# Nanobody substitutions against a creatinase N-terminal domain-containing protein

The target is a creatinase N-terminal domain-containing protein from Terriglobia.

Target sequence: MTSQVQKLQEMMKQLGLAAVVFEPGAAMLSLSGVRWGRSERTFVLVAAQTGEPAFVLPAFEEKRARELIRAADLRMWQEDESPFAAVIDVLRSRGVTSGRVGLEESVRFFIYDGLRRLAPQFEYISAGPQRLGLGPG

Starting nanobody: QLQLVESGGGLVQAGGSMRLSCAASGSIEGYKMGWHRQAPGKQRELVAAITSQGTSYDDSVKGRFTISRDNTKNTVYLQMNSLKVEDTAVYYCARFLFFTNEFDYWGQGTQVTVSS

The two are predicted to dock like this:
């Protein structure tokens, strides 16, 4: 678990990625132990080059998330807030204000679209799990 | 390679207060940090933990102990008030492995002795 996040963070430094965003799926499970369903409501894991990756998730899931997710940083968004603003706040709290943001290759278009509209200063790139050092184990 | 050094322990009368410090040799920002204690003949137990989102405490110390951190000084603190004889233990600072309750670094410990 920690070795997978550390491998990701080492690869991010090599690739010049200031951050990587993940949706539920194999990569999120491998990095965090969290299995979650996909829906139209944004649920993502946000990793910077150092520190524990943070989750951004809907506030109405808070009770379930606190029971099932062992994480130091859970960021909730209310139905009348932008989940993408919450992601940007995570990045800012980690000192990430510019540079390249990776989106794991299975991340859906609306995640990219929401992020780029609020934070056009980043260069967004799609990155597969093998490129990120998250190959099948 | 991270080093954690605890300080501030010693002898105190029951009902007294004491503040422990944990100095890290590198950044602790973005990590969950905790204070643990081990009384003679007992297993080590988590006393308090702190993340960017908040703090948590063992029931035995709730309302008496406060964990805090200063990321610019890479230091974690444990303020202990209303101390009891049963709080006597070696207190350890530790950094948690990501997404777990396991640790990758911890210090040498500092002795706290509460006399009646």
């Amino acid at each position: 678990m920690t070795s997978q996040v550390q491998k990701l963070q080492e690869m991010m430094k090599q690739l010049g990625l200031a951050a990587v965003v993940f949706e539920p799926g194999a990569a999120m499970l491998s990095l965090s132990g969290v299995r979650w369903g996909r829906s139209e409501r944004t649920f993502v894991l946000v990793a910077a080059q150092t520190g524990e990756p943070a989750f951004v998730l809907p506030a109405f899931e808070e009770k379930r998330a606190r029971e099932l997710i062992r994480a130091a940083d859970l960021r909730m968004w209310q139905e009348d807030e932008s989940p993408f603003a919450a992601v940007i706040d995570v990045l800012r709290s980690r000192g990430v204000t510019s540079g390249r943001v990776g989106l794991e290759e299975s991340v859906r278009f609306f995640i990219y679209d929401g992020l780029r509209r609020l934070a056009p200063q980043f260069e967004y790139i799609s990155a597969g799990p093998q490129r990120l050092g998250l190959g099948p184990g | 390679q991270l080093q954690l050094v605890e300080s501030g322990g010693g002898l105190v009368q029951a009902g007294g207060s004491m503040r422990l410090s944990c100095a890290a040799s590198g950044s602790i920002e973005g990590y969950k940090m905790g204070w643990h204690r081990q009384a003679p003949g007992k297993q080590r137990e988590l006393v308090a933990a702190i993340t960017s989102q908040g703090t948590s405490y063992d029931d035995s110390v709730k309302g008496r102990f406060t964990i805090s951190r200063d990321n610019t000084k890479n230091t974690v603190y444990l303020q202990m008030n209303s101390l009891k004889v049963e709080d006597t233990a070696v207190y350890y600072c530790a950094r948690f492995l990501f997404f777990t309750n396991e640790f990758d670094y911890w210090g040498q410990g500092t002795q706290v002795t509460v006399s009646s």

All structures and binding effects described here come from computation, not from measurement.

## F99→W

Making F99→W in the binder's CDR3 would impair recognition of the target. True? True, predicted recognition falls sharply.

F99 nestles among target V5, L31, S32, E52, P53, F55 and A71, and its backbone hydrogen-bonds to E52. With W, the binder cannot be placed reliably, perhaps because the larger ring does not fit this pocket. The starting design remains the template, the best design so far.

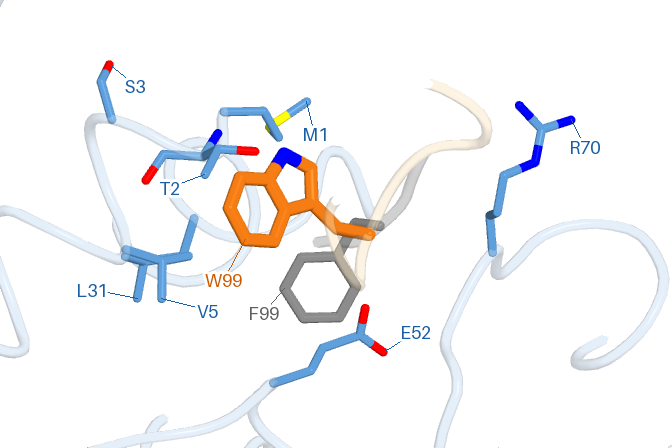
F99→W overlaid on the template's pose near target V5, L31 and E52, with the old side chain gray, the new one orange and target residues blue. Only one of the repeated predictions is pictured each time, with dashes for its possible hydrogen bonds; the text counts only contacts that most of the models share.

## N101→E

Is the N101→E candidate going to bind the target worse? Yes, it is predicted to bind far worse.

N101, in CDR3, only grazes target R70. An acid might seem a good partner for that arginine, yet no convincing binding mode emerges. So light a contact does not explain the loss.

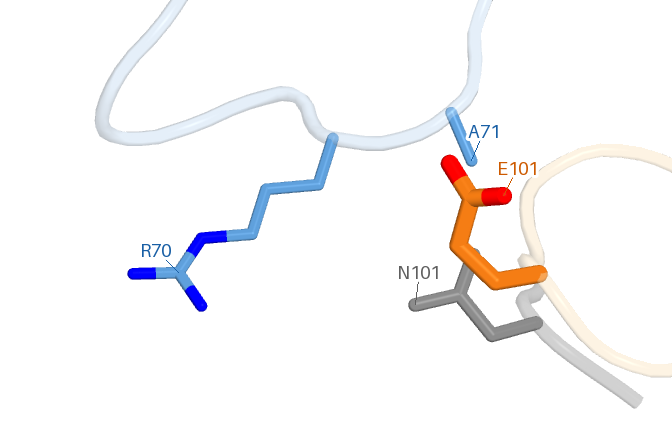
N101→E beside target R70 and A71.

## E29→S/F98→N

True or false: E29→S/F98→N would outperform the template. False, it is predicted to underperform by a wide margin.

E29 in CDR1 brushes target G51 and S93, while F98 in CDR3 rests against target V5, G51 and E52. The candidate has no dependable pose. Losing the aromatic ring is a plausible cause, but this pair alone cannot apportion the blame.

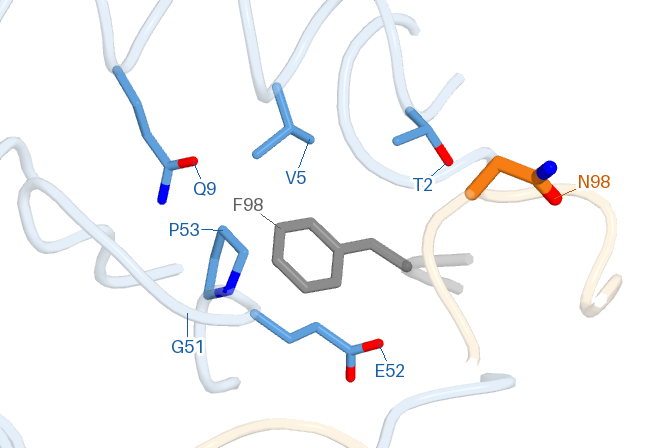
F98→N overlaid on the template's pose near target V5, G51 and E52.

## E29→S

Would E29→S alone cost the binder some of its binding? It would, as predicted binding drops.

The light contacts of binder E29 give way to an uncertain pose, and offer little explanation. The drop is smaller than with E29→S/F98→N, which suggests that F98→N does harm of its own.

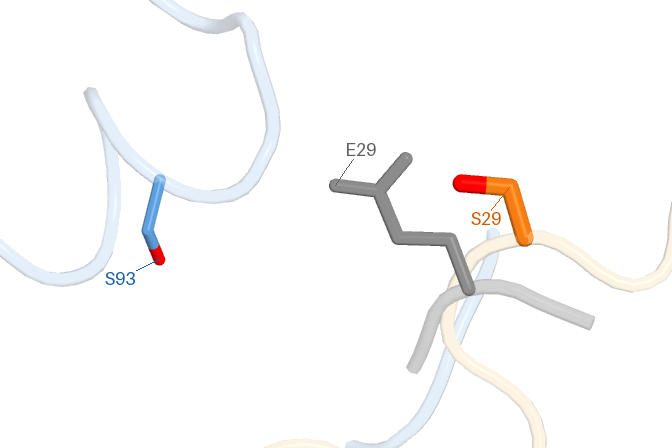
E29→S beside target S93.

## Q53→S

In your view, does Q53→S make the binder stick better? No, predicted binding stays roughly where it was.

Q53, in CDR2, lies against target D73 and hydrogen-bonds to it. The shorter serine merely skims target A72, D73 and L74, so the glutamine's contacts appear to be worth little. The template keeps Q53.

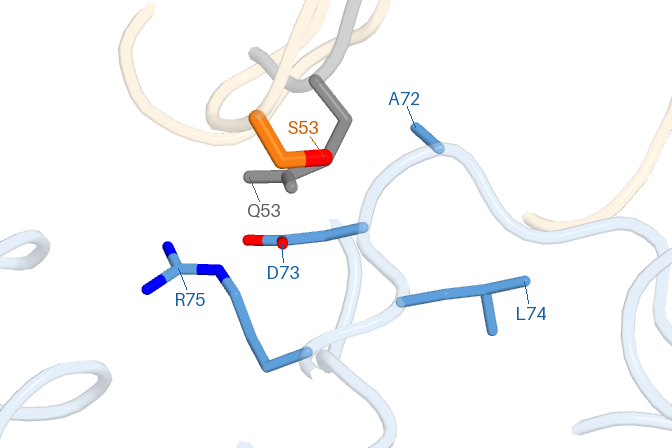
Q53→S near target A72, D73, L74 and R75.

## E29→R

Is a colleague right that the E29→R candidate binds more poorly than the template? No, it is predicted to bind more strongly.

Where E29 hardly reaches the target, binder R29 leans on target R94. Both are positively charged, so the benefit may come from the reach and packing of a long side chain, which serine lacks. Binder S52 also gains a hydrogen bond to target R75, while binder T51, Q53 and F99 lose their packing against target A72, D73 and L31, respectively. This candidate becomes the template.

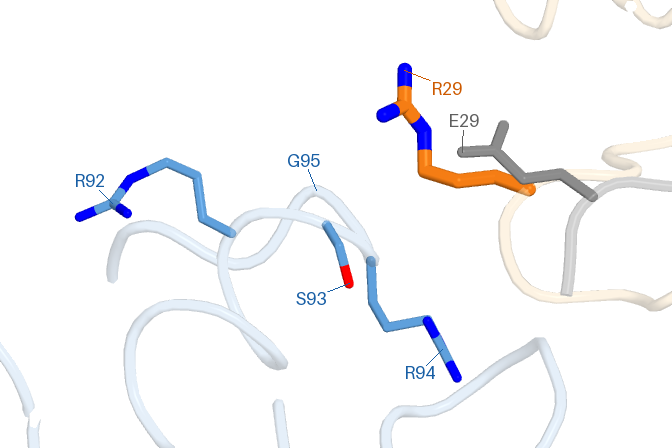
E29→R near target R92, S93, R94 and G95.

## R29→T/F99→L

R29→T/F99→L would impair recognition of the target. True? True, modelled recognition is severely impaired.

In the template, binder R29 meets target R94, and binder F99 sits among target S32, E52, P53, F55 and A72. The candidate finds no reliable placement. Threonine may be too short and leucine a poor stand-in for a flat ring, though their effects cannot be separated.

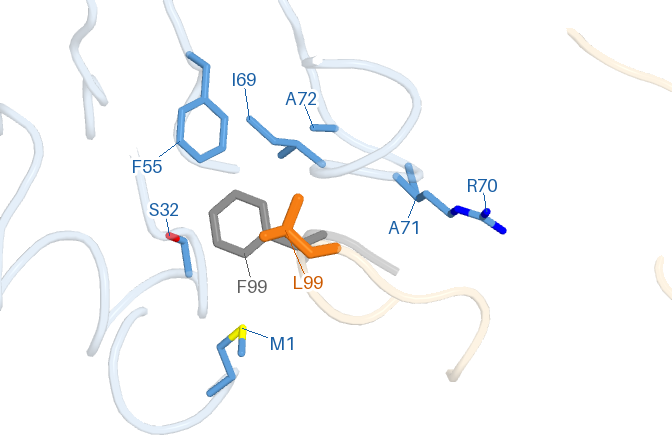
F99→L near target S32, F55, A71 and A72.

## T100→V

Will the T100→V candidate bind the target worse? Yes, the prediction is worse.

T100 in CDR3 lightly touches target A71, and valine makes an equally faint contact with target R70. The two side chains are similar in shape, so the hydroxyl may matter for solvation or loop conformation, but the contacts leave the cause open.

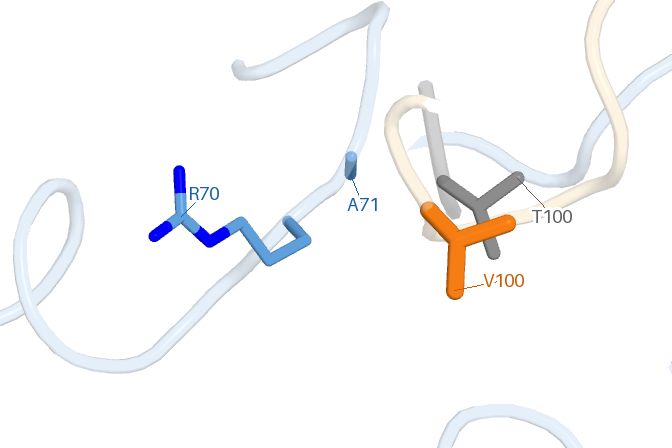
T100→V beside target R70 and A71.

## Y31→L

True or false: Y31→L would beat the template at binding the target. False, it is expected to fall far short.

Y31 in CDR1 lies against target T50 and G51, and with leucine the pose becomes uncertain. Glycine leaves the target's backbone exposed, and a flat ring probably covers that surface better than a branched side chain does.

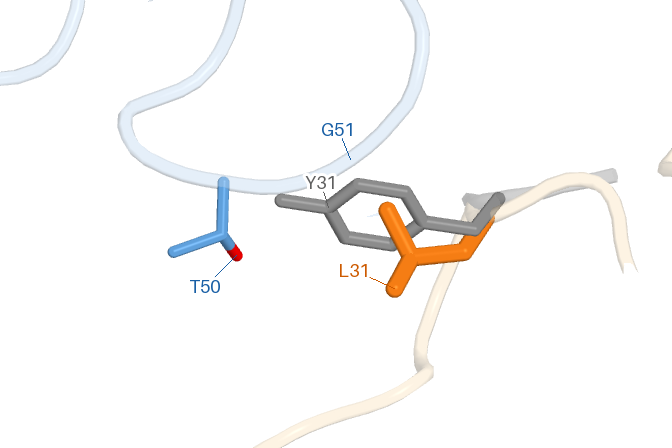
Y31→L beside target T50 and G51.

## Q53→S/G54→N

True or false: Q53→S/G54→N would cost the binder some binding. False, it gains predicted binding.

In the template's CDR2, Q53 hydrogen-bonds to the backbone of target L74 and G54 has no lasting contact. Now N54 takes over that bond, while S53 makes backbone and side-chain hydrogen bonds with target D73. Binder T51 gains packing and a hydrogen bond with D73, and binder R29 bonds to the backbone of target S93, although binder S52 loses its bond to target R75.

These small polar residues seem well matched to the target's strand. Q53→S alone is neutral on the earlier template, which points to N54 or to the combination. Both substitutions enter the template.

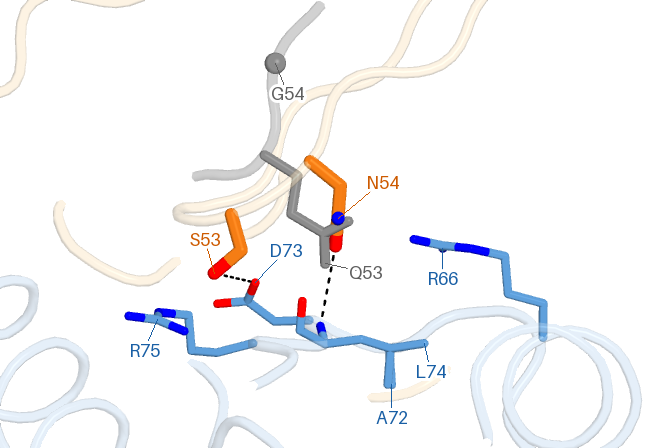
Q53→S/G54→N near target A72, D73, L74 and R75.

## S53→Y

What do you think: does S53→Y make the binder stick better? Yes, it improves predicted binding.

Binder Y53 gives up serine's side-chain bond to target D73 but keeps the backbone one. It packs against target L74, R75, D89 and V90, and hydrogen-bonds to D89 and to the backbones of D89 and V90. Binder S52 adds a backbone bond to D73.

Tyrosine thus spans the target's strand and a neighbouring helix, probably profiting from both its ring and its hydroxyl. This candidate is the new template.

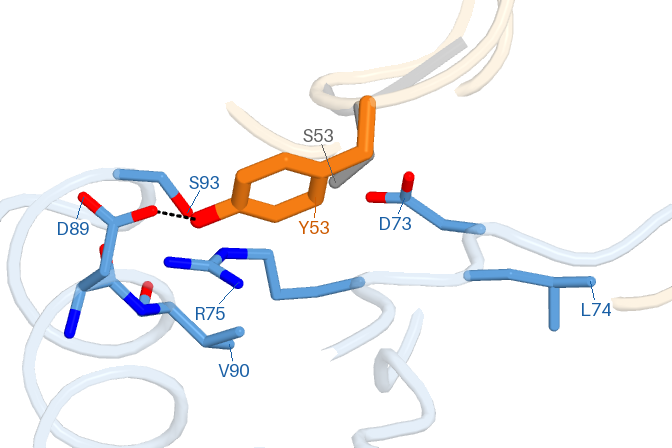
S53→Y among target D73, L74, R75, D89 and V90.

## T51→K/F99→R

Is it true, as a colleague thinks, that T51→K/F99→R binds more poorly than the template? Yes, its computed binding is much poorer.

T51 in CDR2 packs and hydrogen-bonds with target D73, and binder F99 fills the pocket around target L31, P53 and F55. No trustworthy pose remains. Burying arginine's charge in a largely nonpolar pocket is probably costly, and lysine may crowd the strand, but neither is tested alone.

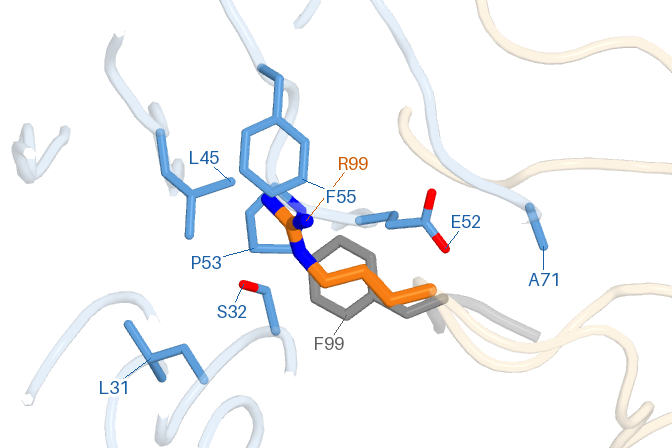
F99→R overlaid on the template's pose near target L31, S32, P53 and F55.

## Y53→W

Y53→W would impair recognition of the target. True? True, predicted recognition weakens.

Binder W53 keeps the backbone bond to target D73 and lies against D73, R75, D89, V90 and S93, but tyrosine's hydrogen bonds to D89 and V90 disappear. Elsewhere, binder S52 gains a bond to D73 and binder F99 loses its packing with target F55. Aromatic bulk apparently cannot make up for the hydroxyl, and Y53 stays.

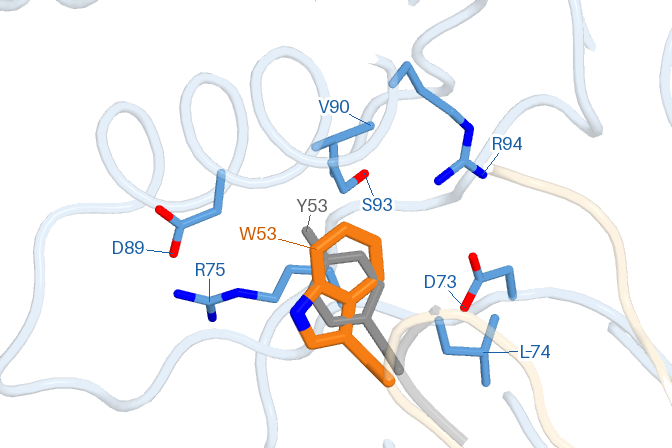
Y53→W among target D73, R75, D89, V90 and S93.

## Y53→N/N54→V

Is Y53→N/N54→V going to bind the target worse? Yes, far worse in the prediction.

Binder N53 retains only packing against target R75, losing the helix, and V54 has no polar side chain to replace N54's bond to target L74. Binder T51 and S52 also lose hydrogen bonds to target D73, and binder F99 no longer rests on target A72. Together, the substitutions seem to unravel the CDR2 network.

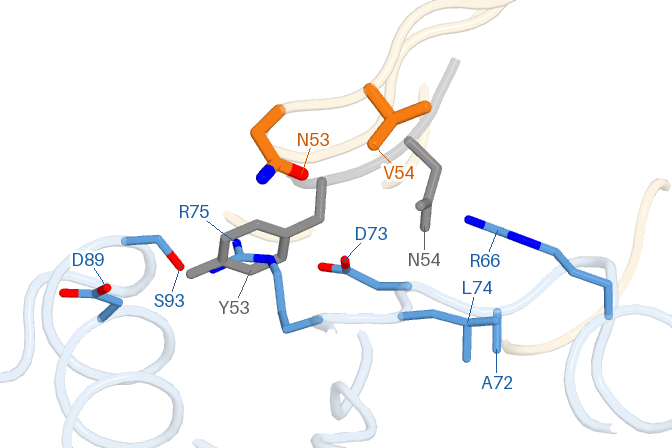
Y53→N/N54→V near target D73, L74, R75 and D89.

## S52→Y

True or false: S52→Y would outperform the template. False, the two are predicted to roughly tie.

In CDR2, Y52 keeps serine's backbone bond to target D73 and trades a hydrogen bond to target R94 for packing against S93. Binder Y53 gains packing with D73, while binder F99 loses it with target F55. The backbone may matter more here than the side chain. The template keeps S52.

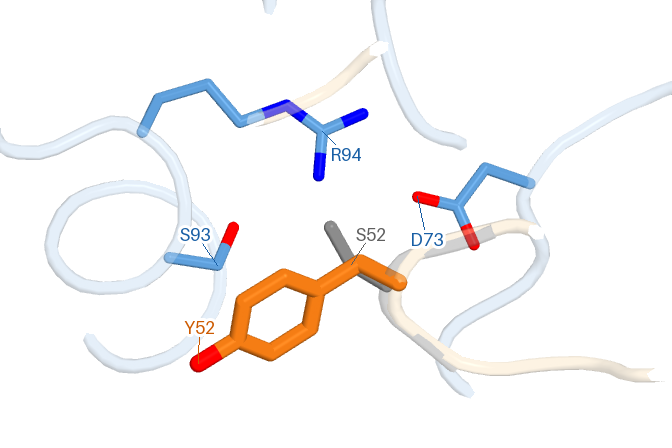
S52→Y near target D73, S93 and R94.

## S52→N/F98→K

Would S52→N/F98→K cost the binder some of its binding? Yes, the predicted loss is large.

Binder S52 bonds to target D73 and R94, and binder F98 covers target V5, G51 and E52, whereas the candidate cannot be positioned with confidence. Since binder position 52 tolerates tyrosine, suspicion falls on exchanging the F98 ring for a flexible, charged chain, though the pair does not prove it.

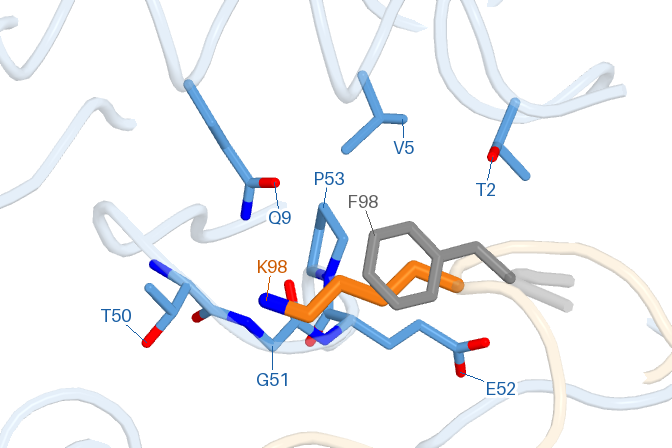
F98→K overlaid on the template's pose near target V5, G51 and E52.

## Y31→F

Would you say that Y31→F makes the binder stick better? No, modelled binding is about unchanged.

Binder F31 loses tyrosine's hydrogen bond to the backbone of target G51 but still lies against that residue. Set beside the large loss with leucine, this suggests that the ring matters and the hydroxyl is dispensable. The template keeps Y31.

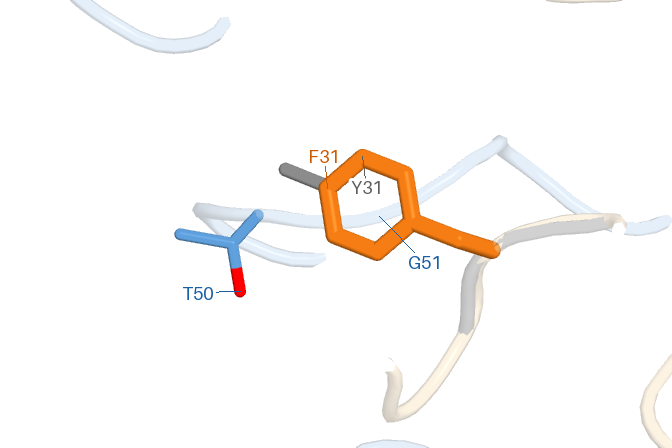
Y31→F beside target T50 and G51.

## F98→N

A colleague expects F98→N alone to bind more poorly than the template. Is that so? Yes, it is predicted to bind much more poorly.

Binder N98 still meets target V5 and E52 but loses phenylalanine's contact with G51. A small polar amide probably cannot replace the ring's broad nonpolar face, which also fits the large losses in both pairs that remove F98.

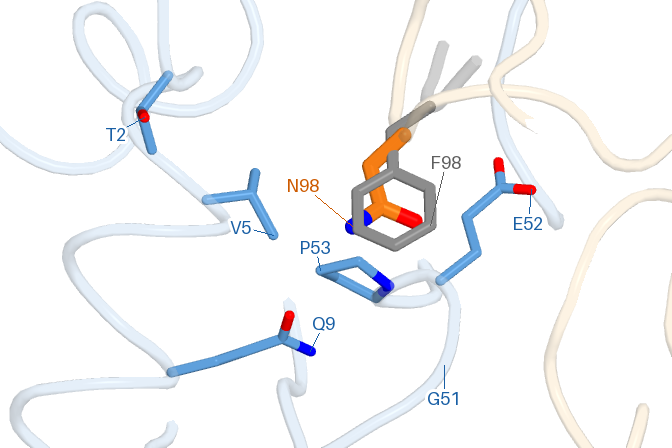
F98→N near target V5, G51 and E52.

## What this target wants from a binder

The best design in the series carries E29→R/Q53→Y/G54→N. Its predicted binding is far better than the starting nanobody's, and its interface is modelled with confidence.

Final sequence: QLQLVESGGGLVQAGGSMRLSCAASGSIRGYKMGWHRQAPGKQRELVAAITSYNTSYDDSVKGRFTISRDNTKNTVYLQMNSLKVEDTAVYYCARFLFFTNEFDYWGQGTQVTVSS

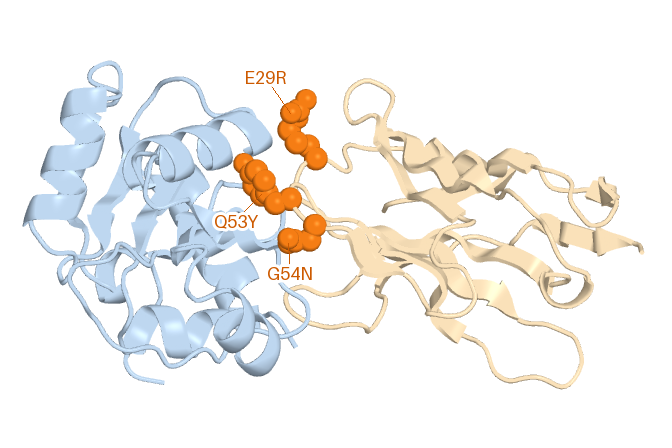
The whole final complex, with the target pale blue, the binder pale orange and the side chains that differ from the start as orange spheres.

The predictions favor aromatic rings around the target's G51–P53 loop. In the binder, that means F99 in the pocket by target L31 and F55, F98 over target V5 and G51, and Y or F at position 31. Alongside them, binder G30 pairs backbone to backbone with target E52.

Along the target's D73–R75 strand, they favor hydrogen bonds from binder T51, N54 and the backbones of positions 52 and 53, with either S or Y at 52. Toward the target's D89–R94 helix, they favor the ring and hydroxyl of binder Y53 and the long side chain of R29.

They argue against replacing binder F98 or F99, even with tryptophan at 99, and against leucine at 31, serine at 29 or tryptophan at 53. Light contact does not make a position free to change, since T100→V and N101→E both lower predicted binding.